Student: How does a nanobody grip a site where methionines, leucines, valines and a tryptophan lie close to charged arginines? The target is a CheW-like domain-containing protein from Cyanobacteriota, possibly just one domain of it.

Target sequence: MPDLPTLTSTLALLPKKPLHPKNQGDTYLKFQLGEKTSAVLSMSRAQEVIVLPPGRLTPMPNMPPYVLGLLNRRSRVLWVIDLGKMLGLPEVLTNVQQYSIIIIRNSSGALGLVVQTVEGVVRLTPDSIQSPHGQVSSSLVPYLRGCTLQEREILLVLDTEAIMGYAQR

Starting nanobody: QVQLQESGGGLVQPGGSLRLSCAASGFTISDPNSYWVRQAPEKGLEWVSTISRDNGKTYYKDSVKGRFTVSRDNAKNTLYLQMNSLKPEDAAQYYCATFNGGFGALDYRGQGTQVTVSS

Backbone model:
């Protein structure tokens, strides 16, 4: 068996020179979509996290139910959505006096994602992210980069490009 | 880079007219639904008008119906709002926005365009 092609593992996966530093893996923002569902998205796409009362959003007529409205933030107007509802989750937001909003950004624009609670930052290695197929509802799969088990909890690893591109359906 | 840039605001007397423009870059203006919204000082954002991506059907807030006309020019990739019979309550900062299930067409760099109606 060839030594190098296996990249086993021990030698290939051990932290190399710069990987000897403190933490391993990429950083992700962790949050709850509802009481039963936890998710993460890449910190490289998270522009900021804000908390606002629902009255700060301007509802727009004839929108899908998951579109909560528009927000004027720092002289820019962006859409704000109920992320769990967009993903088809049955859970509803509780404590509706304040929205926790993750503002994500890519080259196409920005989007506000209302979530139940923002919990903090975690690190995930690429190897810890597994296929979501067979692990979650098939309707979620197009929105996911994968899923992972962390501290006995299954985390949905969201694909922010898919979320920004699949706002309907 | 996706952008929307508003222009065409100004100072006008009551009963006057203005035409606002919203130039799109980085996407095709007819792909999403397009919206005009406005914000007067110390007020929240208010929906004004919609033009549908599907058939170009237009919708208006009741207080502007018959006075405002939304349209787009696909060759110039630009959304317009023709405002006639302007009233003092129409004075506001005007913004355009879009929605087609992808959220990338909001104006990141624009400040809107100011409409001032003075008697």
């Amino acid at each position: 068996m060839p030594d190098l092609p296996t990249l086993t593992s021990t030698l290939a996966l051990l932290p190399k020179k710069p990987l000897h530093p403190k933490n391993q893996g990429d950083t992700y923002l962790k949050f709850q979509l509802g009481e039963k569902t936890s998710a993460v998205l890449s910190m490289s796409r998270a522009q900021e996290v804000i908390v606002l009362p629902p009255g700060r959003l301007t509802p727009m007529p004839n929108m899908p139910p998951y579109v909560l409205g528009l927000l004027n933030r720092r002289s820019r107007v962006l859409w704000v959505i109920d992320l769990g509802k967009m993903l088809g989750l049955p859970e509803v937001l509780t404590n509706v006096q304040q929205y926790s909003i993750i503002i994500i950004r890519n080259s196409s624009g920005a989007l506000g994602l209302v979530v139940q609670t923002v919990e903090g930052v975690v690190r995930l290695t690429p190897d810890s992210i597994q296929s979501p197929h067979g692990q979650v509802s098939s309707s979620l799969v197009p929105y996911l980069r994968g899923c992972t088990l962390q501290e006995r909890e299954i985390l949905l690893v969201l694909d922010t490009e898919a979320i920004m591109g699949y706002a309907q359906r | 880079q996706v952008q929307l840039q508003e222009s065409g605001g100004g100072l006008v007397q009551p009963g006057g007219s203005l035409r606002l423009s919203c130039a799109a870059s980085g996407f095709t203006i007819s792909d999403p639904n397009s919206y005009w919204v406005r914000q007067a000082p110390e007020k929240g954002l208010e929906w004004v008008s919609t033009i549908s991506r599907d058939n170009g059907k237009t919708y208006y807030k009741d207080s502007v119906k018959g006075r405002f006309t939304v349209s787009r020019d696909n060759a110039k990739n630009t959304l317009y709002l023709q405002m006639n019979s302007l009233k003092p309550e129409d004075a506001a900062q005007y913004y355009c926005a879009t929605f087609n299930g992808g959220f990338g067409a909001l104006d990141y760099r624009g400040q809107g365009t100011q409409v001032t109606v003075s008697s």

Tutor: The challenge is to cover oily surface while accommodating polar neighbors. At the start, framework residues and the CDR3 loop share that work around the target's Met60, Leu70, Val77 and Trp79. Numbering runs sequentially along each chain, without an antibody scheme. All structures and outcomes here are computed predictions, untested by experiment. Each trial is compared with the parent, the best design so far.

Student: If a binder with leucine 106 to arginine and aspartate 107 to threonine were built, would it beat the start?

Tutor: Most likely, yes: it is predicted to bind better and becomes the parent. Arg106 only grazes target Trp79, which Leu106 lies against, but Thr107 settles onto target Val77 and Leu78, where Asp107 merely brushes Val77. An uncharged side chain may suit that oily patch better, though neither mutation is tried alone.

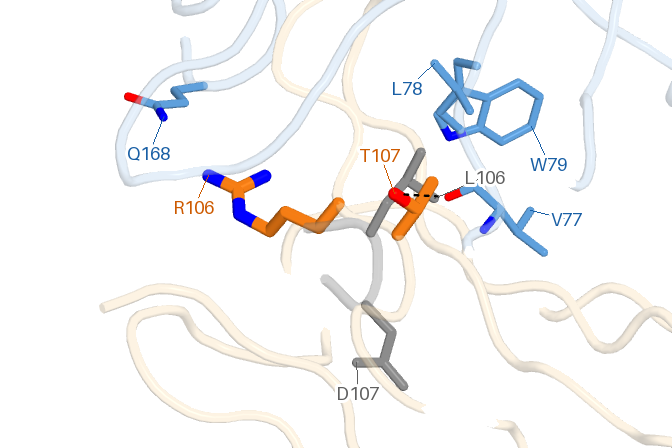
Leucine 106 to arginine and aspartate 107 to threonine, with old side chains gray, new ones orange, and target Val77, Leu78 and Trp79 blue. Throughout, dashed lines are the polar contacts of just the one model drawn; the text goes by what most predictions agree on, which may be fewer bonds.

Student: Does alanine 97 to serine, with phenylalanine 99 to tyrosine, undermine what the parent does well?

Tutor: Yes, predicted binding is far worse. In the parent's CDR3, Ala97 has no stable contact, while Phe99 nestles among target Met63, Pro64, Val67 and Trp79. Each mutation adds a hydroxyl that could be costly to bury, but the variant cannot be placed reliably, so that remains a guess.

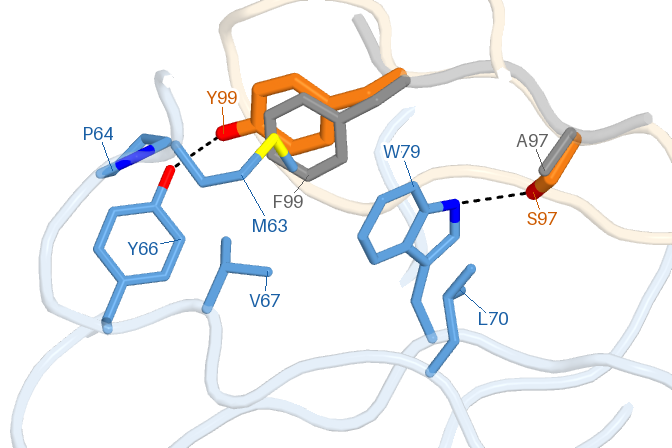
Alanine 97 to serine and phenylalanine 99 to tyrosine, with target Met63, Val67, Leu70 and Trp79.

Student: Do aspartate 54 to asparagine and tyrosine 108 to glycine reduce affinity?

Tutor: No, they raise predicted affinity, and both carry forward. Position 54, in CDR2, makes no lasting contact either way, and Gly108 gives up the tyrosine's faint touch on target Val77. Elsewhere, binder Val37, Gln39 and Ala97 gain packing against target Leu70, Asn72 and Trp79, respectively. Perhaps removing the ring lets that face sit closer.

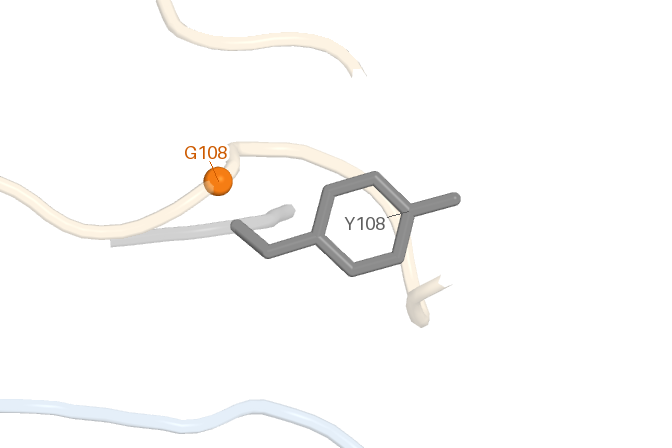
Tyrosine 108 to glycine, with no target residue near enough to draw.

Student: Choose a label for tyrosine 35 to leucine plus threonine 107 to tryptophan: beneficial, detrimental or neutral.

Tutor: Detrimental, and severely so in the prediction. The parent's Tyr35, in CDR1, rests on target Met60 and Trp79, while its Thr107 hydrogen-bonds to the backbone of target Val77. Tryptophan lacks that small hydroxyl-bearing shape, which may matter, but there is no trustworthy arrangement of the variant to show which mutation is responsible.

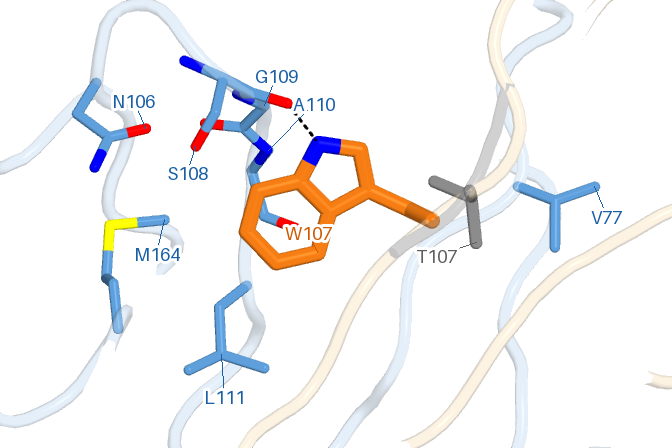
Threonine 107 to tryptophan, with target Val77, Ala110, Leu111 and Met164.

Student: Do alanine 97 to valine and phenylalanine 103 to glutamine impair binding?

Tutor: No, modelled binding is left intact, and the parent stays. Val97 keeps alanine's contact with target Trp79 and also reaches Leu70, while Gln103 loses the phenylalanine's contact with target Tyr143. A hydrophobic gain and a loss may cancel.

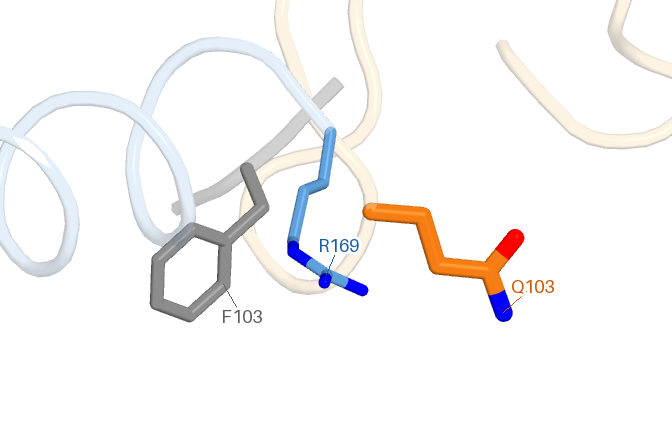
Phenylalanine 103 to glutamine, with target Arg169.

Student: Would tyrosine 35 to serine and glycine 101 to asparagine push affinity up or down?

Tutor: Neither direction, the predictions suggest, so neither is kept. Ser35 only skims target Met60 and loses Trp79, while binder position 101 brushes target Tyr66 as before. The Tyr35 ring seems dispensable here despite its contacts.

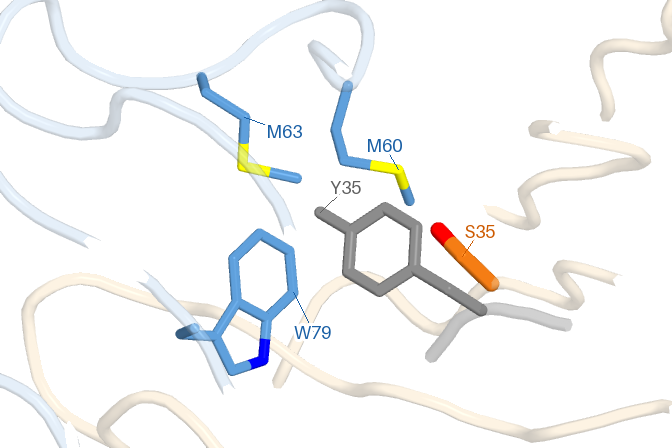
Tyrosine 35 to serine, with target Met60, Met63 and Trp79.

Student: Would a variant with threonine 98 to leucine and phenylalanine 99 to leucine beat the parent?

Tutor: Probably not; it is predicted to fall far short. Leu98 retains the backbone hydrogen bond to target Trp79. Leu99 still meets target Met63, Val67 and Trp79 but misses Pro64 and Tyr66, and contacts with target Leu78 and Ser75 disappear elsewhere. A flat aromatic ring plausibly fits against that loop better than a branched chain, though Leu98 may share the blame.

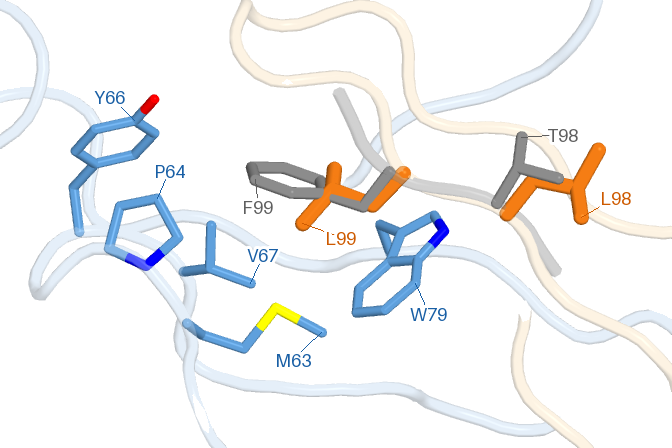
Threonine 98 to leucine and phenylalanine 99 to leucine, with target Met63, Pro64, Tyr66, Val67 and Trp79.

Student: Do tyrosine 35 to histidine and glycine 101 to serine undermine the parent?

Tutor: No, the variant keeps pace in the predictions without replacing it. His35 covers target Met60 and Trp79 as tyrosine does, and Ser101 adds only a glancing touch on target Arg169 to that on Tyr66. Both positions again appear to accept modest polar side chains.

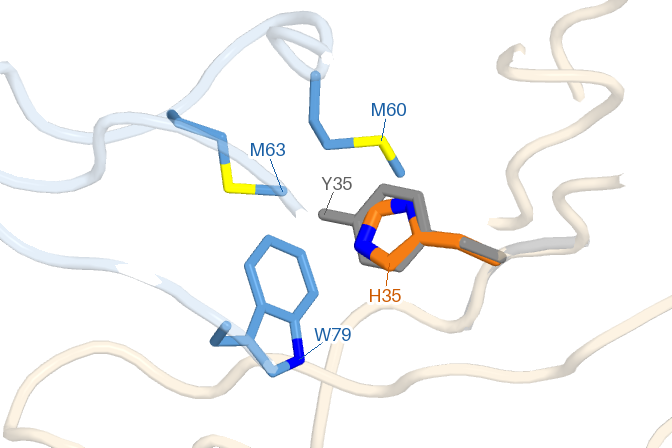
Tyrosine 35 to histidine, with target Met60, Met63 and Trp79.

Student: Do alanine 105 to glutamate and threonine 107 to aspartate reduce affinity?

Tutor: Yes, computed affinity drops. Glu105 loses alanine's contact with target Trp79. Asp107 gives up threonine's hydrogen bond and packing along target Val77 and Leu78, and scarcely reaches Arg76 and Arg105. The acids seem to sacrifice close contacts without earning salt bridges to those target arginines.

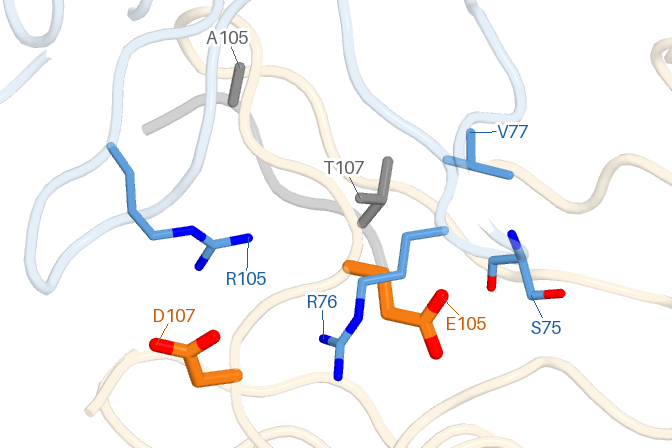
Alanine 105 to glutamate and threonine 107 to aspartate, with target Arg76, Val77 and Arg105.

Student: Is alanine 97 to leucine with phenylalanine 103 to histidine beneficial, detrimental or neutral?

Tutor: Beneficial, by prediction, and this becomes the parent. Leu97 spans target Leu70, Val77 and Trp79, where alanine reaches only Trp79. His103 trades firm contact with target Tyr143 for light touches there and nearby, and binder Tyr95 loses its hydrogen bond to target Asn72. Fuller coverage of the hydrophobic strands is a likely explanation, although the histidine's share is unknown.

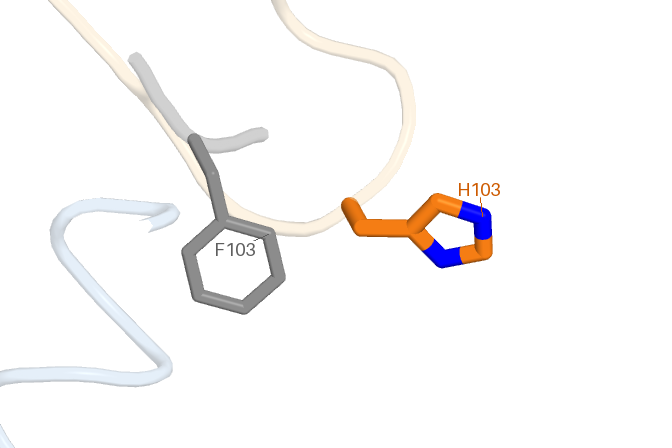
Phenylalanine 103 to histidine, with no target residue within drawing range.

Student: Do glycine 104 to valine and threonine 107 to leucine impair binding?

Tutor: Yes, modelled binding is impaired. In this parent, the Gly104 backbone hydrogen-bonds to target Tyr143, and Thr107 to the backbone of target Ala110. Both bonds vanish: Val104 leans on target Met164, and Leu107 on target Trp79, Gly109 and Ala110. The added nonpolar contact apparently fails to repay the loss.

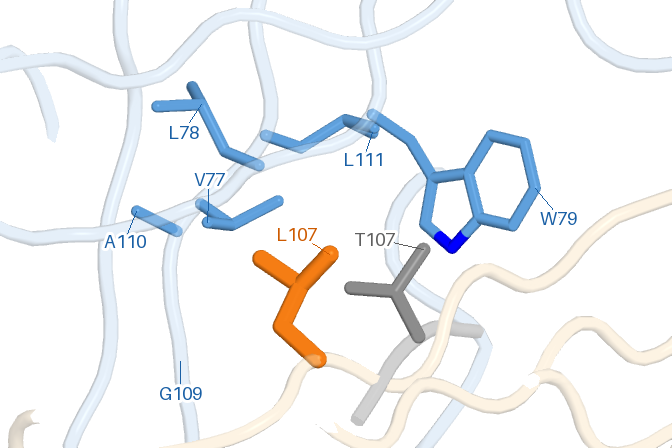
Threonine 107 to leucine, with target Trp79, Gly109 and Ala110.

Student: Which way do tyrosine 35 to arginine and leucine 97 to aspartate push affinity?

Tutor: Down, steeply, in the prediction. The parent's Tyr35 covers target Met60, Met63 and Trp79, beside the patch under its Leu97. No dependable binding arrangement emerges for the variant, probably because charged groups must shed water to sit on such an oily surface.

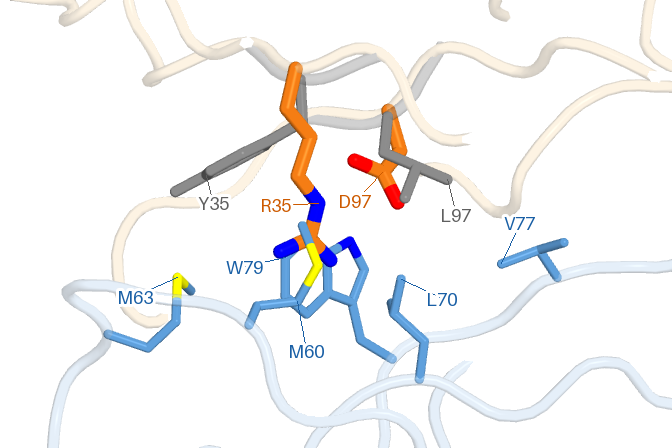
Tyrosine 35 to arginine and leucine 97 to aspartate, overlaid on the parent's pose with target Met60, Leu70 and Trp79.

Student: If tyrosine 35 to arginine were paired with leucine 97 to lysine, would that beat the parent?

Tutor: Probably not; its expected binding is far worse. The nanobody shifts to a different pose, where Arg35 hydrogen-bonds to the backbone of target Val141, Leu144 and Arg145, and Lys97 forms a salt bridge with target Asp159. Both have left their hydrophobic partners, again suggesting that the original patch disfavors charge.

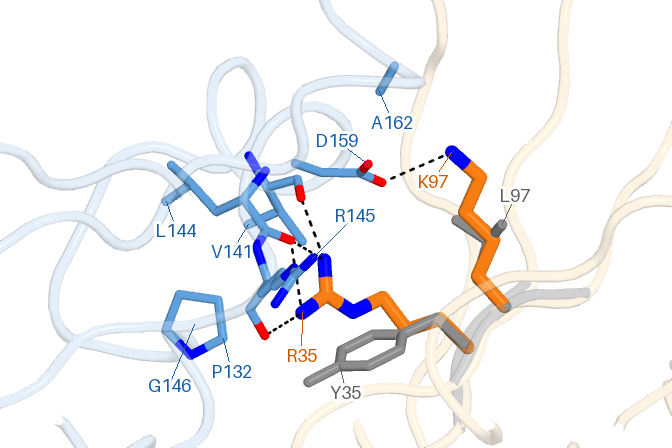
Tyrosine 35 to arginine and leucine 97 to lysine, with target Val141, Leu144, Arg145 and Asp159.

Student: Do phenylalanine 99 to tyrosine and histidine 103 to lysine undermine the parent?

Tutor: Yes, predicted binding suffers greatly. Tyr99 keeps most of phenylalanine's packing and hydrogen-bonds to target Tyr66. Lys103 exchanges histidine's light touches for contact with target Arg169 and backbone hydrogen bonds to it and Gln168. These contacts don't explain the drop, though the earlier Tyr99 variant also fares very poorly.

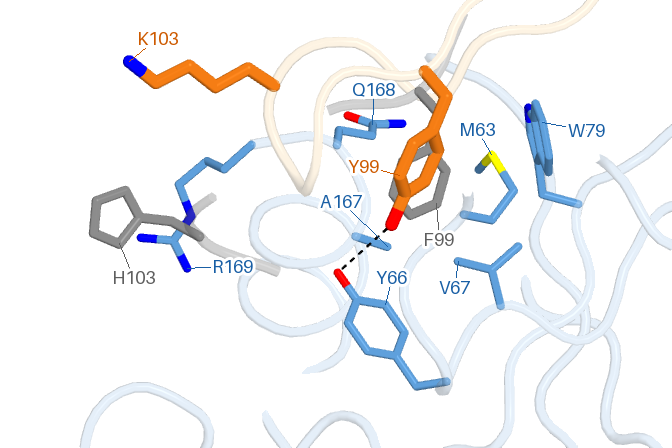
Phenylalanine 99 to tyrosine and histidine 103 to lysine, with target Tyr66, Trp79, Gln168 and Arg169.

Student: Do threonine 107 to phenylalanine and glycine 108 to methionine reduce affinity?

Tutor: No, computed affinity is about unchanged, and the parent stays. Phe107 loses the hydrogen bond to target Ala110 but spreads from Trp79 onto Ile81, Met86 and Leu111. Where glycine only grazes target Trp79, Met108 makes a backbone hydrogen bond to it and lies against target Tyr166. Bulk can evidently fit here, but broader contact brings no clear gain.

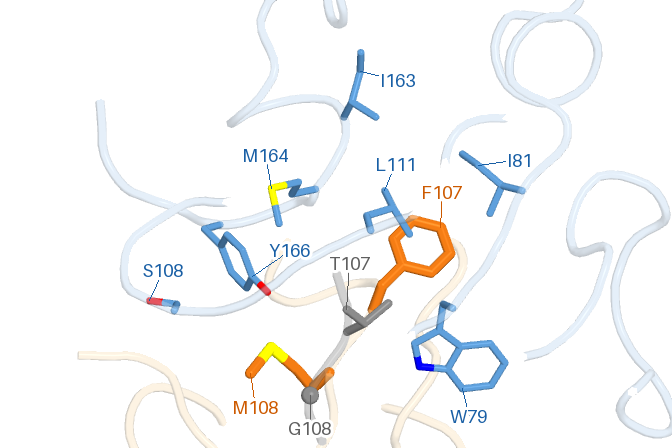
Threonine 107 to phenylalanine and glycine 108 to methionine, with target Trp79, Ile81, Leu111 and Tyr166.

Student: Which label fits glycine 104 to leucine with alanine 105 to valine: beneficial, detrimental or neutral?

Tutor: Detrimental, as modelled. Leu104 lies against target Gly165 and Tyr166, and Val105 against target Trp79 and Leu111. However, the backbone hydrogen bonds from Gly104 to target Tyr143 and from Ala105 to target Ile163 are gone. Small residues may let the loop approach closely enough to form them.

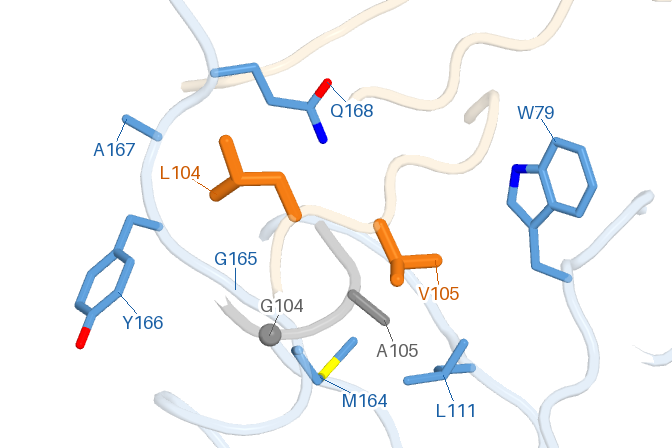
Glycine 104 to leucine and alanine 105 to valine, with target Trp79, Leu111, Gly165 and Tyr166.

Student: Which design ranks best overall?

Tutor: The one carrying Asn54, Leu97, His103, Arg106, Thr107 and Gly108. It is predicted to bind far better than the start, and its interface is modelled with confidence.

Final sequence: QVQLQESGGGLVQPGGSLRLSCAASGFTISDPNSYWVRQAPEKGLEWVSTISRNNGKTYYKDSVKGRFTVSRDNAKNTLYLQMNSLKPEDAAQYYCLTFNGGHGARTGRGQGTQVTVSS

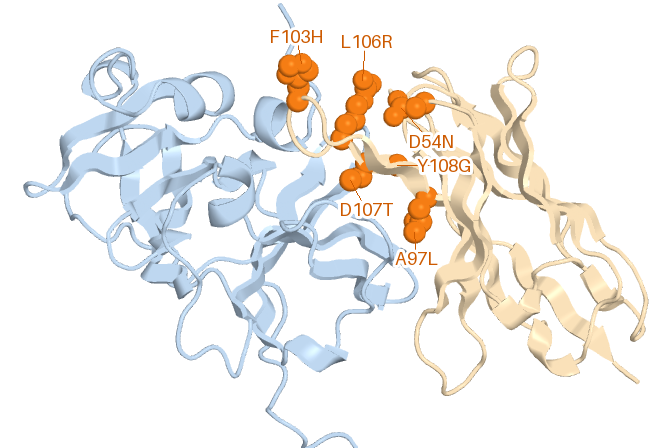
The whole final complex, with the target pale blue, the binder pale orange and side chains that differ from the start as orange spheres.

Student: What does this target want from a binder?

Tutor: The predictions favor hydrophobic cover around target Trp79: an aliphatic side chain such as leucine at binder position 97, reaching target Leu70 and Val77, and phenylalanine at 99, against the target loop from Met63 to Val67. Binder Val37, Leu45 and Trp47 extend that cover, and Gln39 hydrogen-bonds to target Asn72, though no trial varies these framework residues.

Further along CDR3, the predictions favor small residues at 104 and 105 that allow backbone hydrogen bonds, and threonine at 107 with glycine at 108, although phenylalanine with methionine does about as well. Binder position 35 accepts tyrosine, histidine or serine.

Because the mutations come in pairs, warnings about single positions are inferences. The predictions argue against replacing Phe99, enlarging Gly104, putting acids at 105 and 107, combining Leu35 with Trp107, or placing charges at 35 and 97, where the binder faces the target's hydrophobic patch.